Interviewer: The target is Mediator of RNA polymerase II transcription subunit 26 from Obtectomera, possibly a single domain of it: MSNNAHELSNRLLNALDNNYNVVDMHTVNEIISVLERINITKELLETTRLGKHVNELRRKTTDPTLARRAKVLVKRWRDLVIPSVASPGHTGTMIN

The starting binder is a nanobody: EVQLVESGGGLVQAGGSLRLSCVASGITLPTTYMAWYRQPPGNERDWVATIKGGVTKYADSVKGRFTVSRDNAKNTLYLQMNSLEPEDTATYYCWDYDKFIWGQGTLVTVSS

Predicted structure:
């Protein structure tokens, strides 16, 4: 299975209807499993819109396991794309 | 498709005030998890303030001078900036934590 983030996004959307209801649960679970394992960049998150798509999936799904997995991904991805709140002294030492 | 559009930036003298707006189009509020960030010239984007539900938080450098508010009927996030200092000069961005989207930014220039 491809780890290309654009391909993953397209496959995920094809497994959902226009309201983010799951049409193909096997494919959704497969894609989510891949996303859990890869280190997606914030640039790829922005261009693929995977952050939005997975968060909408989390909000819409009635499957509690899928909702929990999606929630964990969204939290990781928020940490990736949002600069640190606190700055000096303690974290990140020496960064510019 | 959701877009965030900031406005209200401009040139202002130190000590002055500005109110920034961030209008969300597409899927509507009432609740979002949103923030204001700013990028000073030649620097990285810094956190300014966050609103989640009714709870607001502020960076120490703006606390007491800046206020975030939200008008859900207008799908608009506001940043009221008082007692502006030259160090507040930056492009200001709004960020939506749920939709993973930045606005395009509005420039604030504070002259001495």
């Amino acid at each position: 299975m491809s780890n290309n983030a654009h391909e993953l996004s397209n496959r995920l959307l094809n497994a959902l209807d226009n309201n983010y209801n799951v049409v193909d649960m096997h494919t959704v679970n497969e894609i989510i499993s891949v996303l859990e394992r890869i280190n997606i960049t914030k640039e790829l998150l922005e261009t693929t819109r995977l952050g939005k798509h997975v968060n909408e999936l989390r909000r819409k799904t009635t499957d509690p396991t899928l909702a929990r997995r999606a929630k964990v991904l969204v939290k990781r991805w928020r940490d990736l794309v949002i600069p640190s709140v606190a700055s000096p002294g303690h974290t990140g030492t020496m960064i510019n | 498709e959701v877009q965030l559009v900031e406005s209200g930036g401009g040139l202002v003298q130190a000590g002055g005030s500005l109110r920034l707006s961030c209008v969300a189009s597409g899927i509507t509020l009432p609740t979002t998890y949103m923030a204001w960030y700013r990028q000073p010239p030649g620097n990285e984007r810094d956190w300014v303030a966050t609103i989640k539900g009714g709870v607001t938080k502020y960076a120490d450098s703006v606390k007491g001078r800046f206020t975030v508010s939200r008008d859900n009927a207008k799908n608009t996030l506001y940043l009221q900036m008082n007692s502006l200092e030259p160090e507040d000069t930056a492009t200001y961005y709004c960020w939506d934590y749920d939709k993973f989207i930045w606005g395009q930014g509005t420039l604030v220039t504070v002259s001495s």

How does it sit?

Designer: Structures and outcomes here are all computed, not measured, so they may be mistaken. Numbering is sequential along each chain. CDR3 makes most contacts: Phe100 lies against target Gly51, Val74, Trp77, Arg78 and Val81, while Asp98 forms a salt bridge with target Arg78. Binder Tyr37, Trp95 and Tyr97 cover the stretch around target Ile82, and binder Glu1 pairs with target Arg49 and Lys52.

Interviewer: The first step is Y33W+D98E+F100L. Tyr33 grazes target Arg78, Asp98 has its salt bridge and a backbone hydrogen bond to target Asn55, and Phe100 fills the patch by target Trp77.

Designer: It is predicted to destabilize the complex. No reliable pose emerges, and the swaps can't be separated.

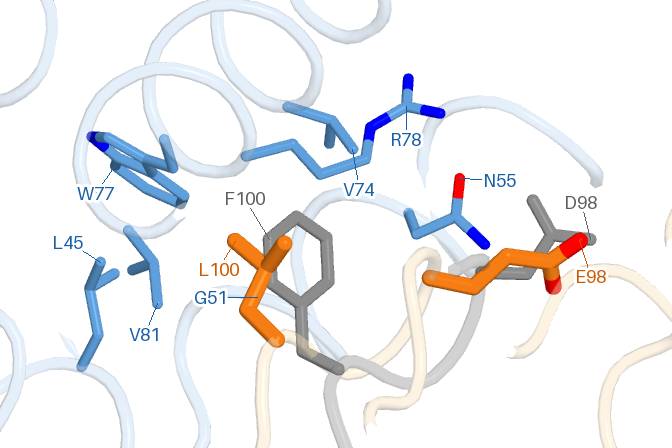
F100L and D98E near target Asn55, Trp77 and Arg78, with old side chains gray, new ones orange and target residues blue. Only one of the repeated predictions is pictured each time, with dashes for its possible hydrogen bonds; a bond that most other predictions lack is treated as absent in the text.

Interviewer: What about D98N alone, at the partner of target Arg78?

Designer: Predicted affinity falls, and the pose is uncertain. Asparagine keeps the size but drops the charge, so the salt bridge probably matters.

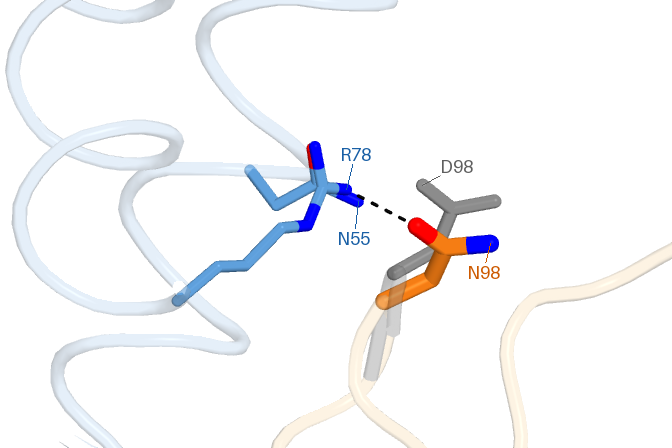
D98N with target Asn55 and Arg78.

Interviewer: And I27L+Y33L+F100I? Ile27 has no steady contact, Tyr33 brushes target Arg78, and Phe100 meets target Trp77 and its neighbors.

Designer: A predicted loss, again without a dependable pose. Removing aromatic rings may be responsible, though nothing is isolated.

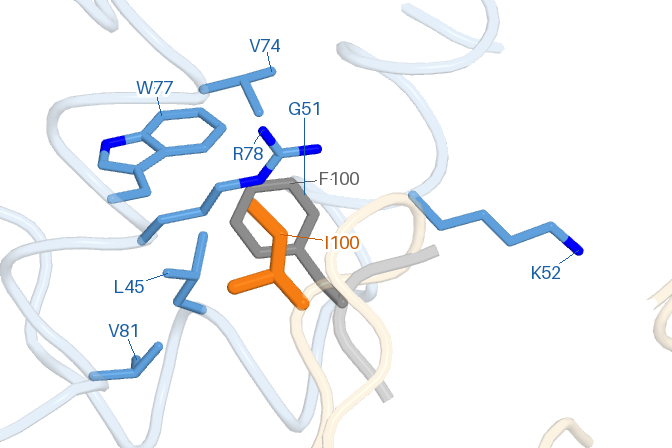
F100I near target Gly51, Val74, Trp77 and Val81.

Interviewer: Take F100L by itself, in that same patch.

Designer: The modelled interaction gets weaker, and the binder finds no clear placement. Leucine is hydrophobic too, so the site seems to need the broad, flat ring.

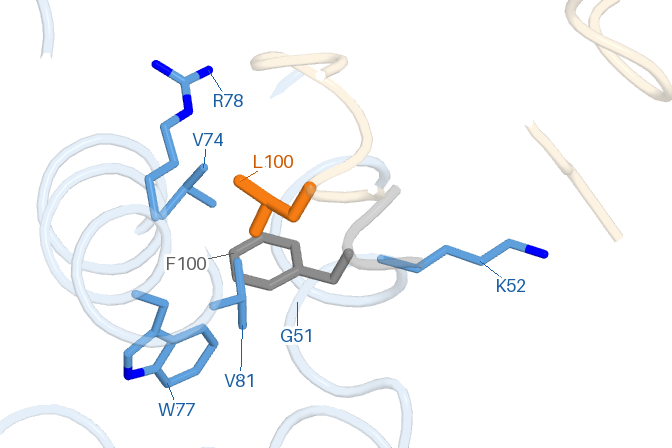
F100L near target Gly51, Trp77, Arg78 and Val81.

Interviewer: Next is M34Q+D98E+K99W. Met34 has no steady contact, Asp98 binds target Asn55 and Arg78, and Lys99 makes a backbone hydrogen bond to target Arg49.

Designer: This is predicted to stabilize the complex and becomes the running best, in a different pose. Trp99 lies against target Asn55, Glu56 and Arg59. Glu98 keeps the Asn55 bond and rests on Arg78, while Gln34 stays clear. A large ring may suit this arginine-rich surface better than a positive lysine, but the swaps share the credit.

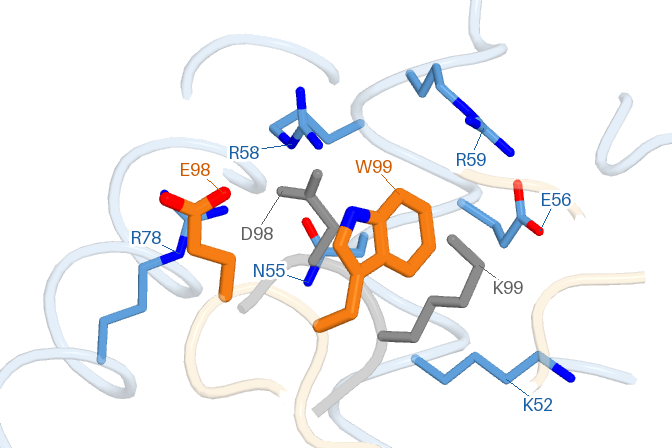
K99W and D98E near target Asn55, Glu56, Arg59 and Arg78.

Interviewer: From there, P30E? Pro30, in CDR1, has no lasting target contact.

Designer: A large predicted loss, with no trustworthy pose. Contacts don't explain it.

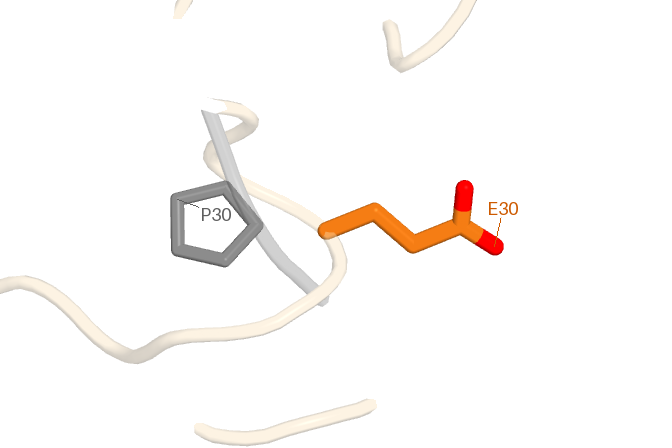
P30E, with no target residue close enough to draw.

Interviewer: How about Y33I+K57S+Y97D? Tyr33 now touches target Ile82, Tyr97 touches Val81 and Ile82, and binder Lys57 is free.

Designer: Predicted affinity falls sharply. In a different pose, Asp97 bonds to target Asn55 and pairs with Arg59 and Arg78. It and Ile33 touch target Ile95, while Ser57 contacts nothing steadily. New salt bridges apparently don't repay the lost hydrophobic cover.

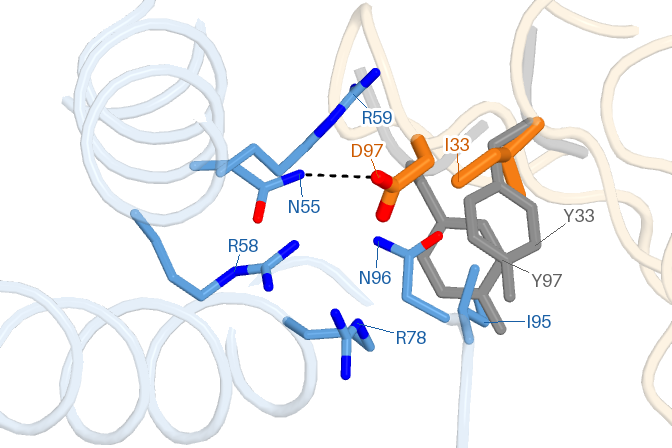
Y97D and Y33I near target Asn55, Arg59, Arg78 and Ile95, with the old binder laid onto the new pose.

Interviewer: And L29G, another CDR1 position without steady contact?

Designer: It is predicted to be harmful. Gly29 makes no steady contact either, yet the pose shifts, perhaps because glycine changes how the loop behaves.

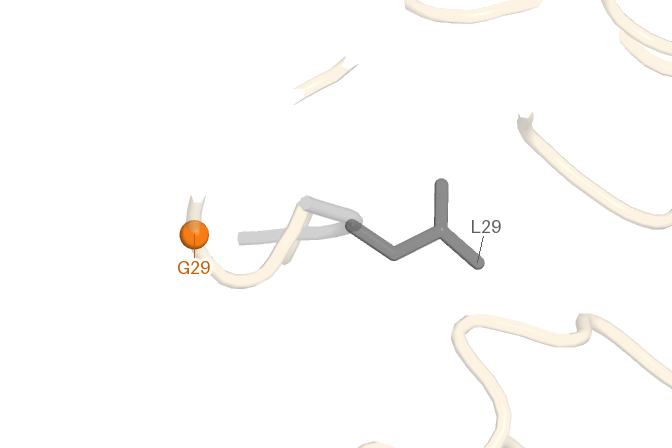
L29G, with the old binder laid onto the new pose and no target residue near enough to draw.

Interviewer: What of K52I? The binder's Lys52, in CDR2, holds nothing on the target.

Designer: A large predicted gain, and the new running best. Ile52 settles against target Ile82 and Pro83, nonpolar surface that likely prefers a branched hydrocarbon to a charge. As the pose shifts, binder Lys57 reaches target Met94, and binder Glu1 touches target Lys52, which loses a backbone hydrogen bond with binder Val2.

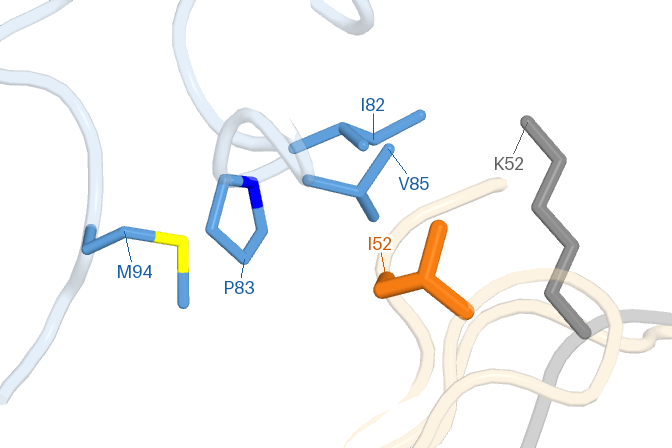
K52I near target Ile82, Pro83, Val85 and Met94.

Interviewer: On that design, L29G+P30E+G53K. None of the old residues steadily touches the target.

Designer: The modelled interaction gets stronger, so all three are carried forward. The new residues make no steady contacts, but the pose shifts: binder Tyr33 hydrogen-bonds to target Arg78, and Trp47 meets target Pro83. Backbone bonds from binder Val2 to target Glu56 and from Glu98 to target Arg78 disappear. L29G and P30E were each predicted losses earlier, so their effect may depend on context, or G53K may outweigh them.

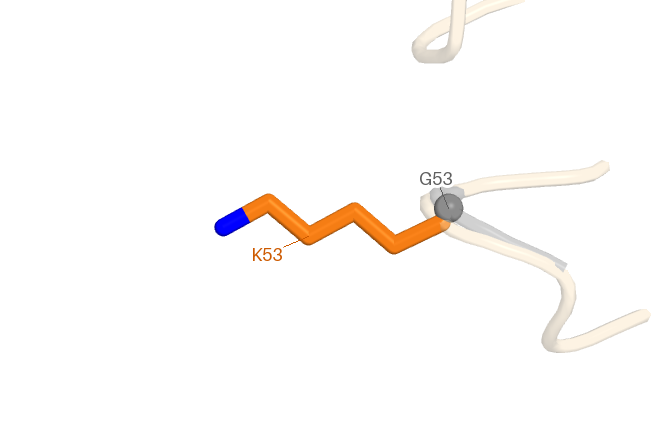
G53K, with the old binder laid onto the new pose and no target residue within drawing range.

Interviewer: Then T28Q, where Thr28 is also out of contact?

Designer: It is predicted to be harmless, with no real gain, so the running best stands. Gln28 likewise stays off the target.

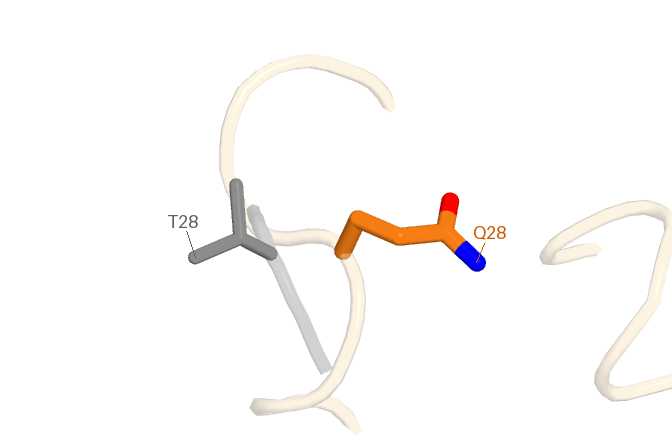
T28Q, with no target residue near enough to show.

Interviewer: Consider E98D+W99K+F100R. Glu98 bonds to target Asn55 and now forms a salt bridge with Arg78. Trp99 covers target Asn55, Glu56 and Arg59, and Phe100 sits by target Trp77.

Designer: This is predicted to destabilize the complex severely, leaving no credible pose. Trading rings for positive charges plausibly clashes with this basic surface.

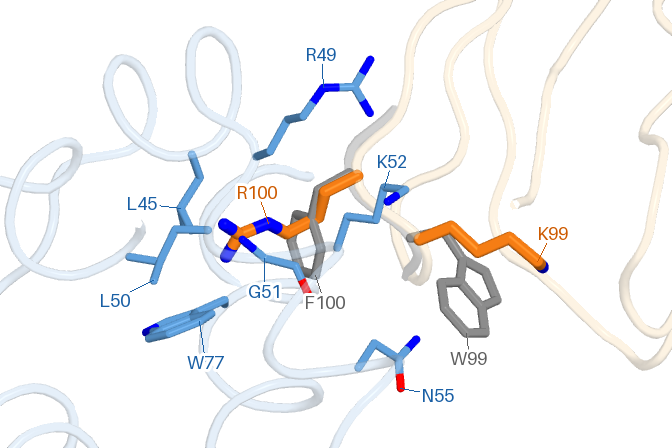
F100R and W99K near target Arg49, Lys52, Asn55 and Trp77, with the variant laid onto the earlier pose.

Interviewer: And Y33K+E98A+F100S? All three old residues touch target Arg78.

Designer: The modelled interaction gets much weaker, and placement is unreliable. Arg78 would lose its acidic partner and the neighboring rings together, which is the likely cause.

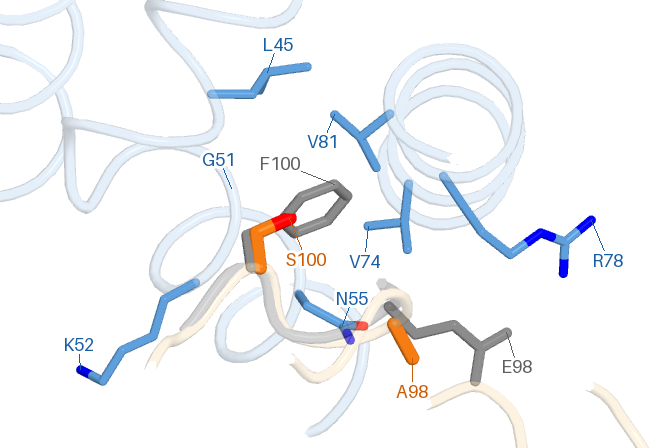
F100S and E98A near target Asn55, Arg78 and Val81, with the variant laid onto the earlier pose.

Interviewer: What about T50D+W99Y+I101F? Thr50 touches target Ala86, Trp99 spans target Asn55, Glu56 and Arg59, and Ile101 touches target Lys52.

Designer: A large predicted loss. Tyr99 keeps those neighbors and hydrogen-bonds to Arg59, but Asp50 only grazes target Pro83 and Phe101 loses contact. In the shifted pose Glu98 gains a salt bridge to target Arg58, while the links from Gly26 to target Arg59, Tyr33 to target Arg78 and Trp47 to target Ala86 vanish. An acid beside the nonpolar loop is one suspect.

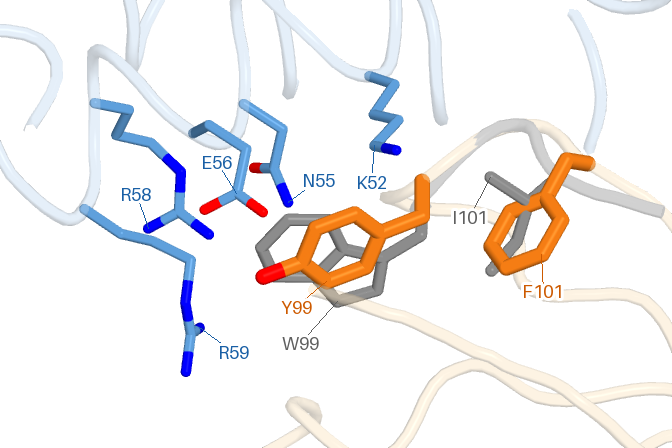
W99Y and I101F near target Lys52, Asn55, Glu56 and Arg59.

Interviewer: Now K57Y+E98D+W99K. Lys57 touches target Ala86, Glu98 holds target Asn55 and Arg78, and Trp99 lies along target Asn55, Glu56 and Arg59.

Designer: Predicted affinity drops steeply. Tyr57 touches target Val85 and Ala86, but Asp98 keeps only the salt bridge, and Lys99 merely skims target Gly51, Lys52 and Asn55. The same Gly26, Tyr33 and Trp47 links go. This suggests that the reach of Glu98, the ring of Trp99, or both help seat the binder.

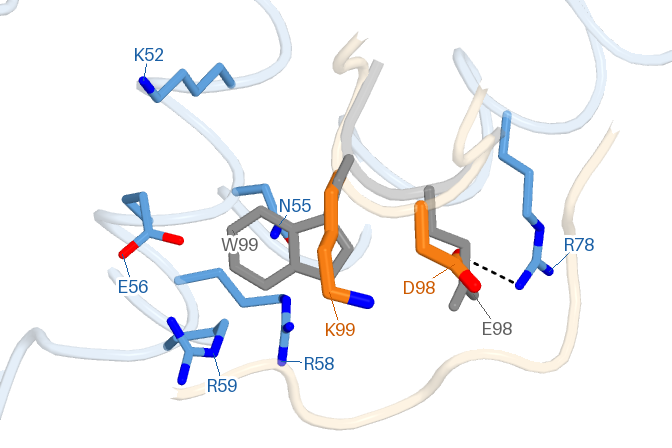
W99K and E98D near target Lys52, Asn55, Arg59 and Arg78.

Interviewer: And K57Y+E98D+F100P? The first two have those same starting contacts, and Phe100 meets target Gly51, Trp77, Arg78 and Val81.

Designer: It is predicted to be very harmful, with no settled pose. Proline removes the aromatic ring and could distort CDR3, though it isn't isolated here.

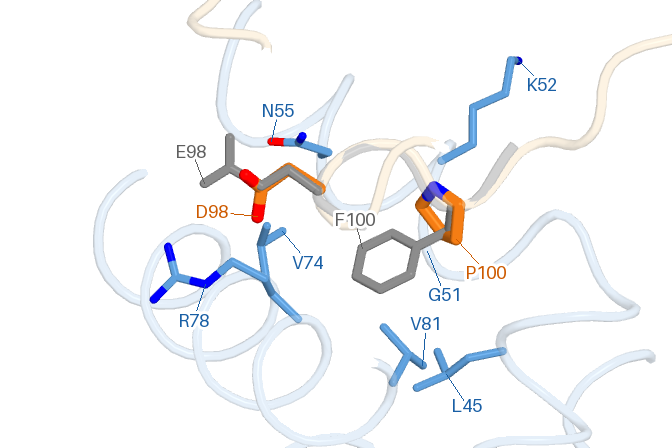
F100P and E98D near target Asn55, Arg78 and Val81, with the variant laid onto the earlier pose.

Interviewer: What does F100R do alone, in that patch by target Trp77?

Designer: Predicted affinity falls a long way, and no convincing pose remains. A charge probably fits poorly in a largely nonpolar site bordered by target Arg78.

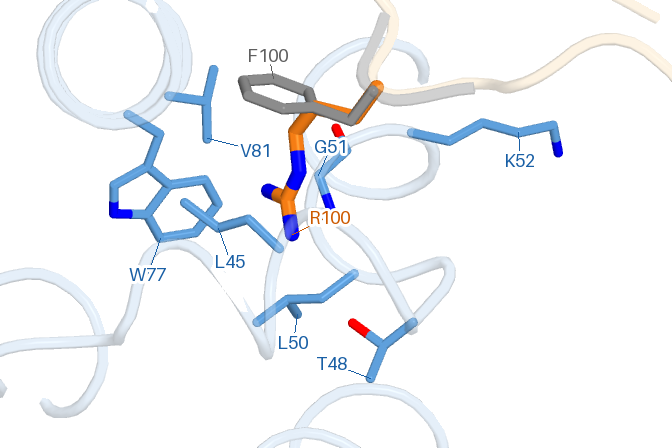
F100R near target Gly51, Lys52, Trp77 and Val81.

Interviewer: Then I27S+I52E+Y97L. Ile27 grazes target Arg59, Ile52 touches target Ile82 and Pro88, and Tyr97 covers target Val81, Ile82 and Pro83.

Designer: The modelled interaction gets far weaker. Ser27 and Glu52 have no steady contact, and Leu97 only brushes target Arg78. The pose shifts, bringing Trp95 onto target Val81 but costing contacts at Gly26, Tyr33 and Trp47. Uncovering target Ile82 is a likely reason.

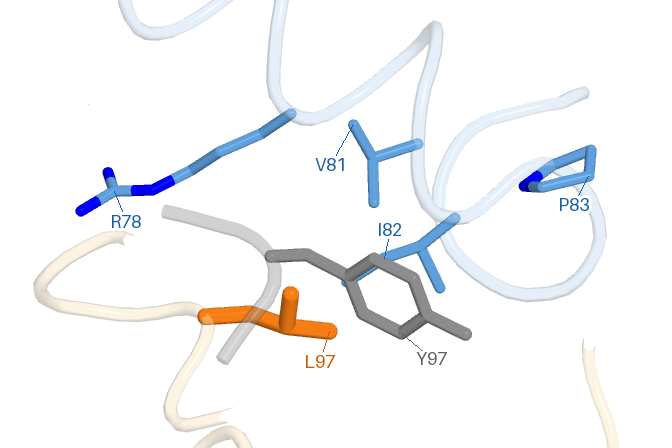
Y97L near target Arg78, Val81, Ile82 and Pro83.

Interviewer: Which design comes out on top?

Designer: The one carrying L29G+P30E+M34Q+K52I+G53K+D98E+K99W, a large predicted gain over the start with a confidently modelled interface: EVQLVESGGGLVQAGGSLRLSCVASGITGETTYQAWYRQPPGNERDWVATIIKGVTKYADSVKGRFTVSRDNAKNTLYLQMNSLEPEDTATYYCWDYEWFIWGQGTLVTVSS

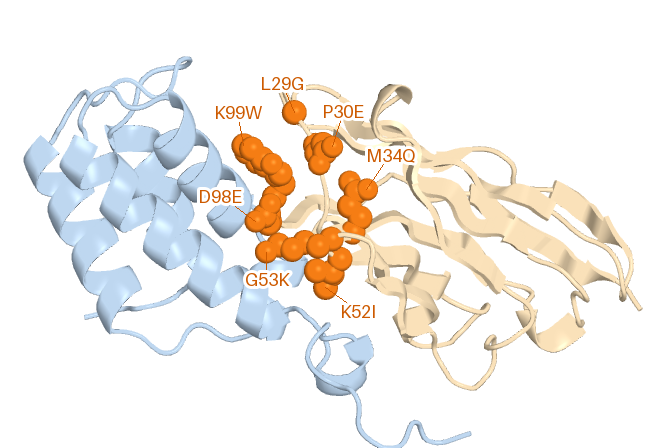
The final complex, with the target pale blue, the binder pale orange and side chains that differ from the start as orange spheres.

Interviewer: So what does this target want?

Designer: The predictions favor phenylalanine at binder position 100, against target Gly51, Trp77, Arg78 and Val81. They favor an acid at 98 and tyrosine at 33 around target Arg78, and tryptophan at 99 across target Asn55, Glu56 and Arg59. The target's nonpolar stretch from Val81 to Pro88 suits hydrophobic cover from Tyr97, Trp47 and Ile52. Support is clearest for Phe100, Ile52 and the charge at 98, each examined through a single swap.

They disfavor replacing Phe100, neutralizing 98 or putting a charge at 52, and, less certainly, lysine at 99 or smaller residues at 97. Loop positions without contacts can still move the pose, so swaps there need judging in context.